How can a binder grip a greasy patch that is flanked by acidic side chains? It has to cover nonpolar surface while finding partners for the charges and backbone groups nearby. That was the problem posed by this site on a YkgJ family cysteine cluster protein from Thermoprotei, and the binder was a nanobody of 113 residues. All the structures and binding effects that follow were computed, and none was measured.

Target sequence: MRYFTWKRDYCTKCGKCCLETEMILLRSDIERIKSLGYDESFFVREIYGYKVLKNANGHCVFYNPLTKKCRIYPARPIGCRLYPIIYDEERGVTVDSYCPLANTVTKDELRRASRIIDKIVDELSRS

Starting nanobody: DVQLQASGGGSVQAGGSLRLSCVASQNSGGFDVMGWYRQVPGSQRERVALIQGGSIDYAGSVEGRFTISRDNAKNSIYLQMNNLKPEDSAVYYCRAGFWIIYWGQGTQVTVSS

Residues are numbered sequentially along each chain, without an antibody numbering scheme. At the start, the binder's CDR3 lay along the target's strand at I85 to D88, CDR1 sat by target E22 and Y48, and CDR2 faced target E20 and Y98. Each mutant was compared with the parent sequence, meaning the best design up to that point.

## Mutant 1: G97D

G97D, in CDR3, was predicted to impair binding severely. The glycine had only grazed target E22, and the mutant had no reliable pose. A carboxylate beside E22 may have been repelled, or the loop may have needed glycine's small size and flexibility.

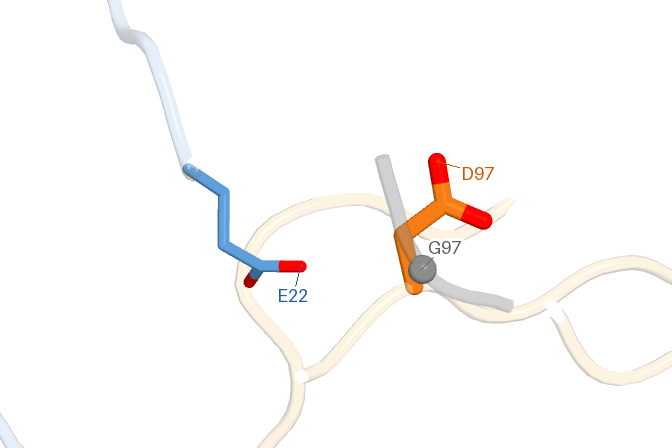
G97D laid onto the parent's pose beside target E22, with the old side chain in gray, the new one in orange and target residues in blue. Each close-up shows one of several predicted models, with close polar atoms joined by dashes; the text follows the consensus of the predictions, so the two can differ.

## Mutant 2: I100P

I100P scored far below the parent sequence. The CDR3 isoleucine had rested against target I24, Y50 and Y87, whereas the proline mutant could not be placed with confidence. Binder residues 99 and 101 both made backbone hydrogen bonds to target Y87, and a proline between them plausibly distorted that pairing.

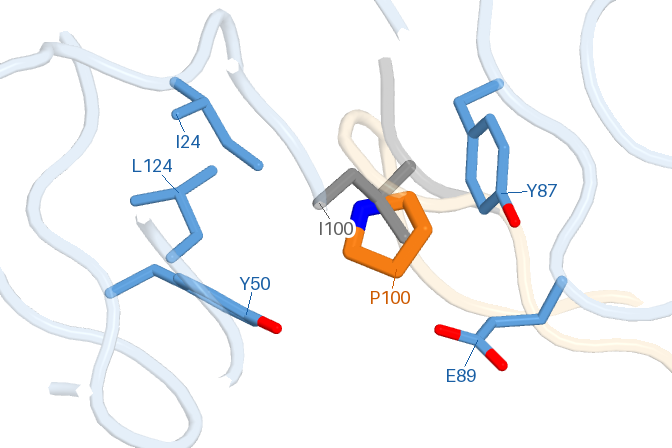
I100P laid onto the parent's pose, among target I24, Y50 and Y87.

## Mutant 3: G53S/G97S/F98I

The combination G53S/G97S/F98I was predicted to be very damaging. The glycines, in CDR2 and CDR3, had brushed target E20 and E22 respectively, while binder F98 had packed against target C17, E22, M23 and Y83. No dependable pose emerged, and the blame could not be assigned to one edit.

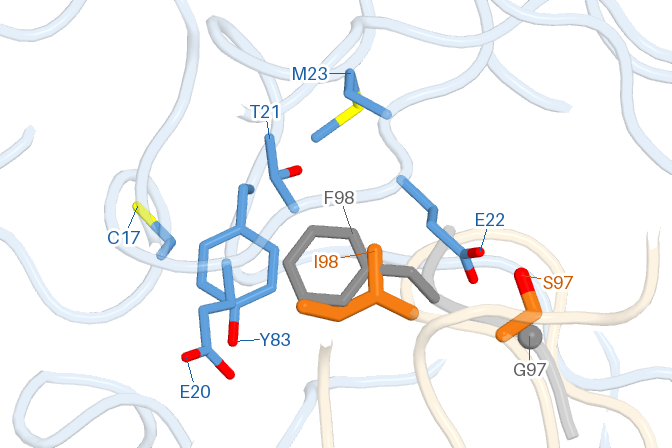
F98I and G97S near target C17, E22, M23 and Y83.

## Mutant 4: G29S/D32N/W99F

G29S/D32N/W99F scored above the starting design and became the parent sequence. In CDR1, S29 made only glancing contact with target R45. Binder D32 had formed a salt bridge with that arginine but sat close to the like charge of target E22. Neutral N32 gave up the bridge, kept its hold on E22 and added hydrogen bonds to the backbone of target E20 and T21.

In CDR3, F99 lost tryptophan's hydrogen bond to the target I85 backbone but added I24 to the pocket it contacted, formed by target M23, G79, I86, I117 and I120. Charge relief and a better fit were both plausible, though neither was isolated.

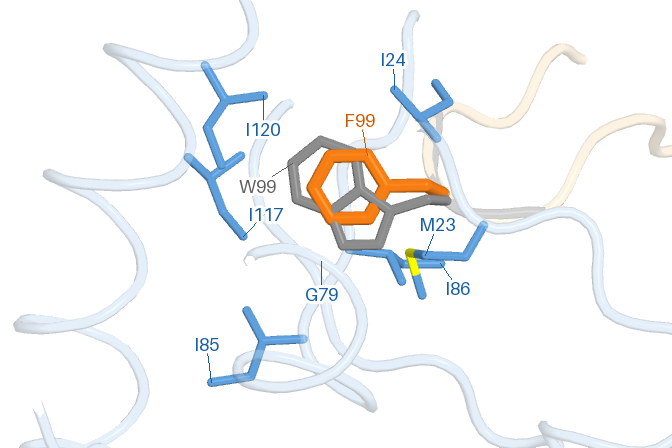
W99F among target M23, I24, G79, I85, I86, I117 and I120.

## Mutant 5: F99L

F99L was predicted to impair binding. Leucine retained target M23, I24 and G79 and the backbone pairing with Y87, but no longer reached I86, I117 or I120. Binder I100 also lost its packing on target Y50. Hydrophobicity alone seemed insufficient here, since the pocket apparently needed the reach of a ring.

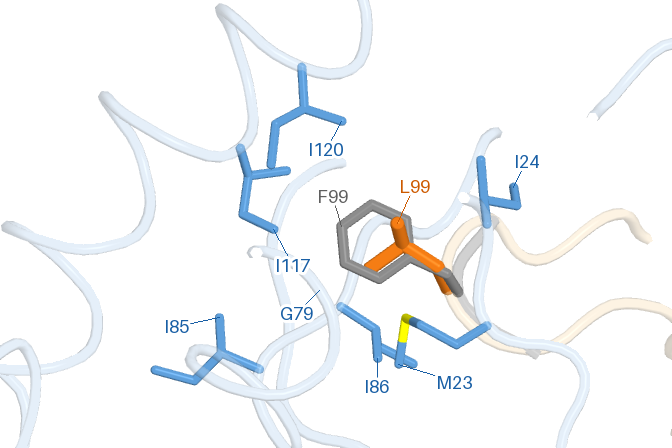
F99L with target M23, I24, G79, I86, I117 and I120.

## Mutant 6: G30A/G54Y/D57V

This mutant, G30A/G54Y/D57V, scored below the parent sequence. In CDR1, A30 lacked the glycine's backbone hydrogen bond to target R45. In CDR2, Y54 hardly met target E20, just like the glycine before it, and V57 loosened the packing that aspartate had made on target Y98. The added nonpolar bulk seemed to buy little, but no single cause was established.

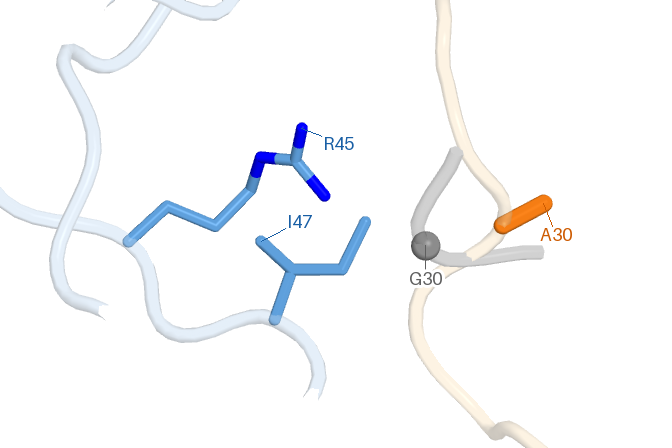
G30A beside target R45 and I47.

## Mutant 7: F98I

On its own, F98I was predicted to be damaging. Isoleucine stayed against target E22 and Y83 but let go of C17 and M23, and binder F31, N32 and I100 also lost some packing. New backbone hydrogen bonds from binder V33 and W103 did not compensate. A side chain branched close to the backbone probably fitted poorly where the flat ring had lain.

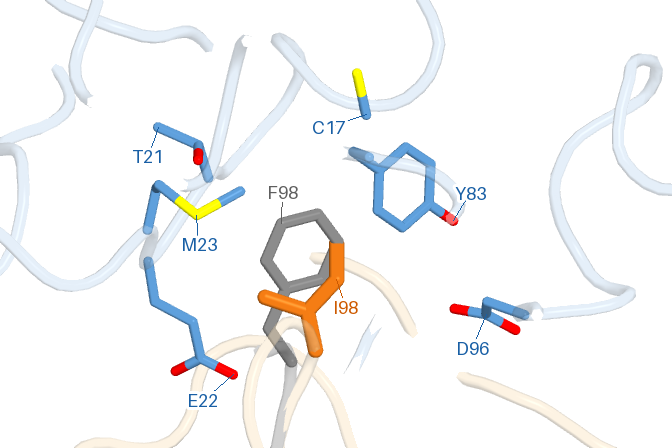
F98I with target C17, E22, M23 and Y83.

## Mutant 8: G30D/N32G/F99Y

G30D/N32G/F99Y scored below the parent sequence. Binder D30 lost the backbone hydrogen bond to target R45, and G32 kept only its backbone bond to target E22. Y99 hydrogen-bonded to the target I85 backbone but lost I117 and I120. Either removing the asparagine or putting a hydroxyl into a nonpolar pocket could have been costly.

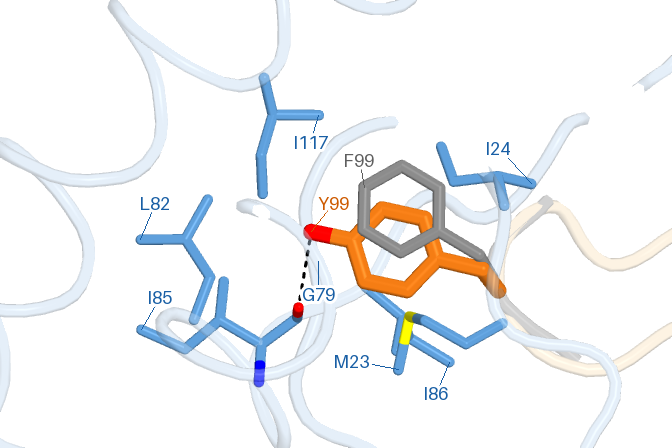
F99Y among target M23, I24, I85, I86 and I117.

## Mutant 9: Q52K

Q52K, in CDR2, was predicted to improve binding and was carried forward. Like glutamine, lysine hydrogen-bonded to the backbone of target L19 and E20 and packed on E20 and Y98. Elsewhere, binder V33 regained its packing on target E22. Such similar contacts hardly explained the gain, although a positive charge may have suited this acidic loop.

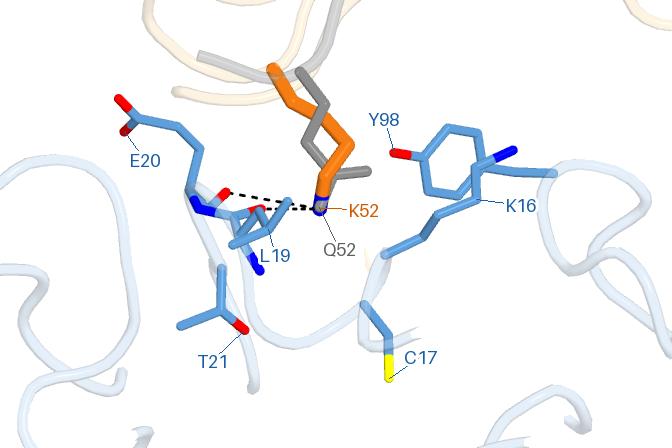
Q52K near target L19, E20 and Y98.

## Mutant 10: G30M

G30M scored level with the parent sequence and was not kept. Methionine, like glycine in this parent, merely skimmed target E22, R45 and I47. A long nonpolar side chain apparently found nothing to bury itself against.

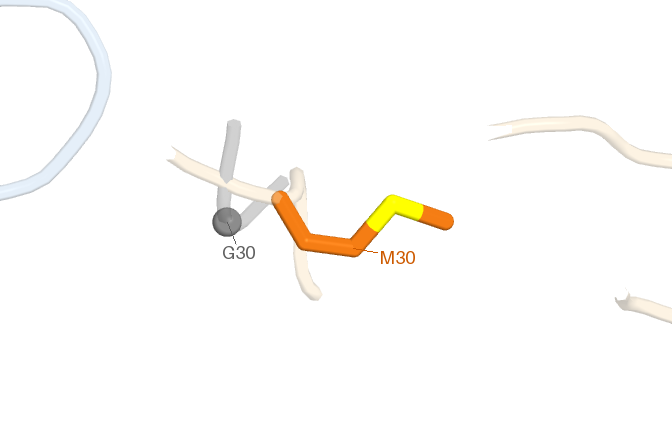
G30M, with no target residue close enough to be drawn.

## Mutant 11: G30D/F31V/F99L

Together, G30D/F31V/F99L were predicted to impair binding. Binder D30 gained a backbone hydrogen bond to target R45 and packing on I47, while V31 kept target Y48 but lost I47. L99 held target I86 this time, yet again fell short of I117 and I120. That echoed the single F99L edit, though the CDR1 edits may also have contributed.

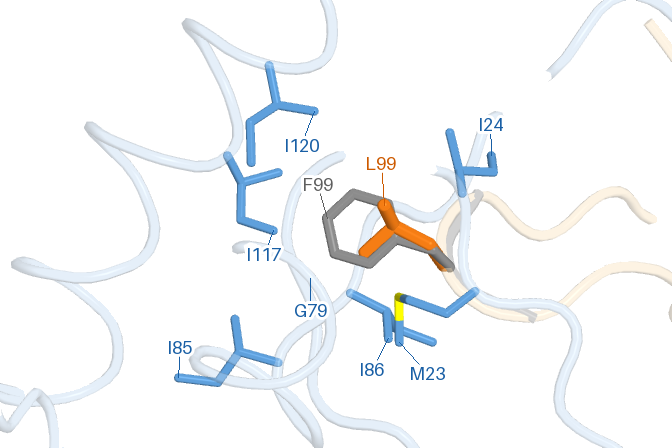
F99L with target M23, I24, I86, I117 and I120.

## Mutant 12: S29W

S29W was predicted to be tolerated, without any advantage, so the parent sequence stayed. Serine had lightly touched target I47 and Y48, and tryptophan only brushed Y48. Even a large ring found little to do at this edge of CDR1.

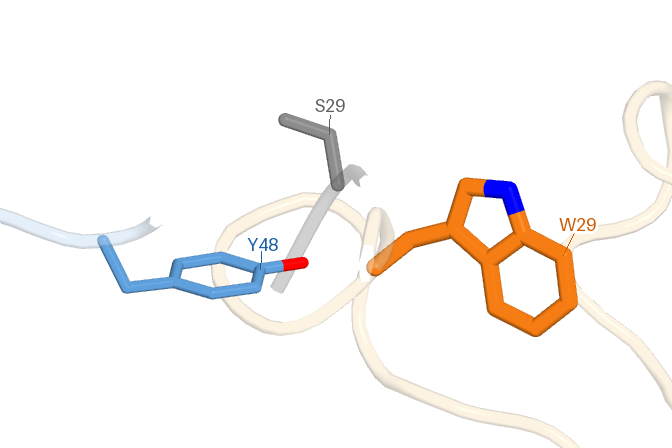
S29W beside target Y48.

## Mutant 13: N27V/D57V/I100W

N27V/D57V/I100W scored far below the parent sequence. V27, in CDR1, gained packing on target Y48, while V57 again drew away from target Y98. W100 left target I24 and Y50, kept Y87, and reached E89, V121 and L124, hydrogen-bonding to E89. Neighboring binder I101 lost its packing on target D88. The indole may have been too large for isoleucine's niche, but it was never tested alone.

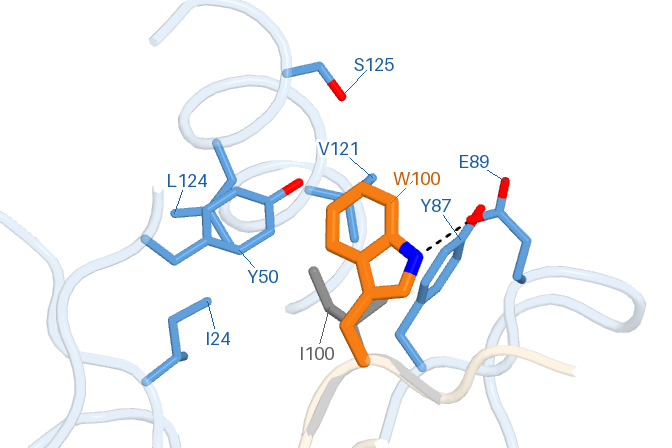
I100W with target I24, Y50, Y87, E89, V121 and L124.

## Mutant 14: S55Y

S55Y, in CDR2, was predicted to be advantageous, and this mutant became the parent sequence. Serine had scarcely reached target E20, whereas tyrosine packed on both L19 and E20. Binder N32 also gained a hydrogen bond to E20, and framework R47 one to the target S97 backbone. The ring probably helped by covering loop surface that serine had left open.

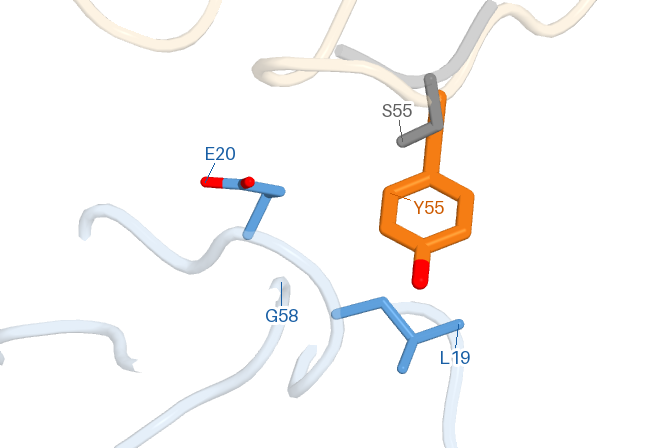
S55Y against target L19 and E20.

## Mutant 15: F98L

F98L scored about the same as the parent sequence and was not adopted. Leucine lost target C17 but held E22, M23 and Y83. Isoleucine, in an earlier parent, had lost M23 as well, which suggested that shape and contact with M23 mattered more here than aromaticity.

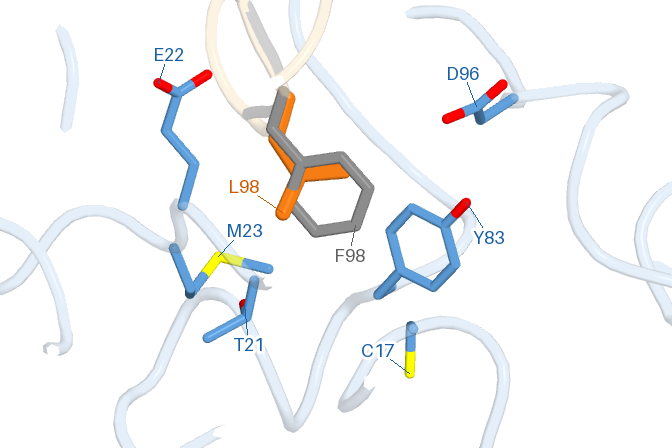
F98L with target C17, E22, M23 and Y83.

## Mutant 16: G30W

With G30W, predicted binding was essentially unchanged, and glycine was retained. Tryptophan made only the passing contacts with target E22, R45 and I47 that glycine had also made. As with methionine, extra bulk seemed neither to clash nor to help.

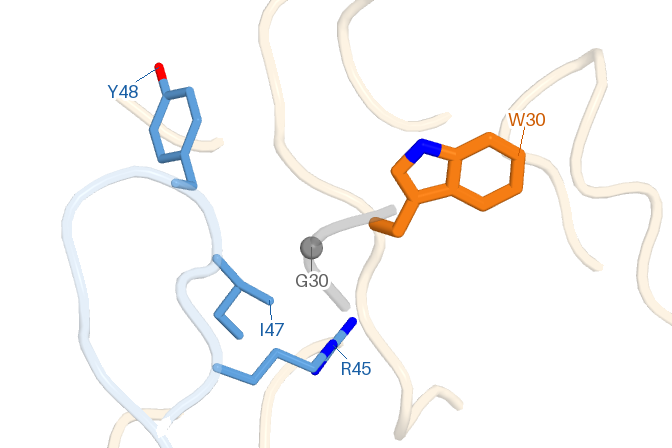
G30W near target R45, I47 and Y48.

## Mutant 17: K52R/G54R/Y55R

K52R/G54R/Y55R was predicted to be severely damaging. Binder R52 gained hydrogen bonds to target Y98 and the K16 backbone but stopped packing on E20. R54 remained almost out of contact, and R55 packed on target L19 and E20 as tyrosine had. Binder D57 lost its salt bridge with target K16 and its packing on Y98. Crowding arginines near K16 may have unsettled CDR2, although their individual effects remained unknown.

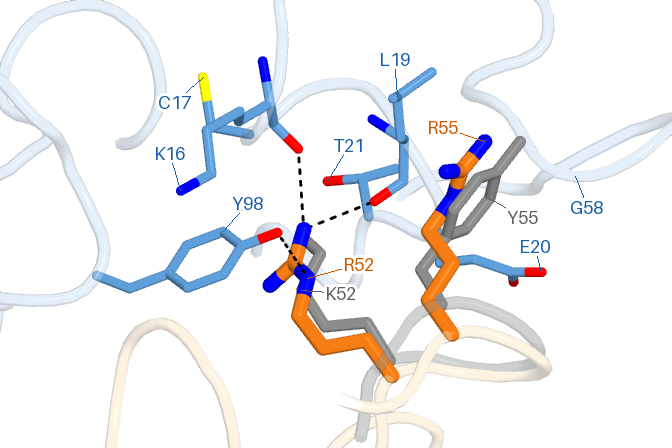
K52R and Y55R near target K16, L19, E20 and Y98.

## What the predictions favored

The best design was mutant 14, which carried G29S/D32N/Q52K/S55Y/W99F. It scored far above the starting nanobody, and its interface was modelled with confidence.

Final nanobody: DVQLQASGGGSVQAGGSLRLSCVASQNSSGFNVMGWYRQVPGSQRERVALIKGGYIDYAGSVEGRFTISRDNAKNSIYLQMNNLKPEDSAVYYCRAGFFIIYWGQGTQVTVSS

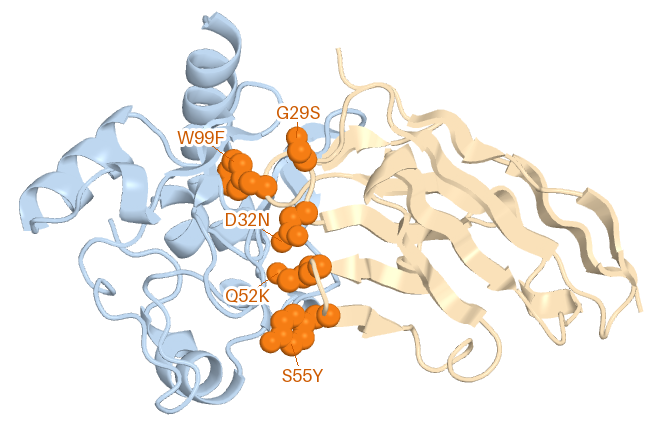
The final complex, with the target in pale blue, the binder in pale orange and the side chains that differ from the start as orange spheres.

The predictions favored a hydrophobic CDR3 paired by its backbone with target Y87 and E89. Binder position 99 did best with phenylalanine reaching target I117 and I120, position 98 accepted phenylalanine or leucine against target M23, and isoleucine at 100 fitted against target I24, Y50 and Y87. Around this core, the binder's R95 and framework R45 formed salt bridges with target D96 and E90, respectively, though neither was varied.

At the target's acidic loop, the favored binder residues were lysine at 52, tyrosine at 55 and, as part of a combined edit, neutral asparagine at 32. Binder D57 was retained beside target K16 and Y98, while large side chains at binder positions 29 and 30 brought no predicted gain.

The single edits to avoid were aspartate at 97, isoleucine at 98, leucine at 99 and proline at 100. Tyrosine at 99, tryptophan at 100, valine at 57 and clustered CDR2 arginines were suspect, having appeared only in combinations that scored lower. Overall, the predictions favored closely fitted nonpolar side chains in the center and selective polar contacts around them.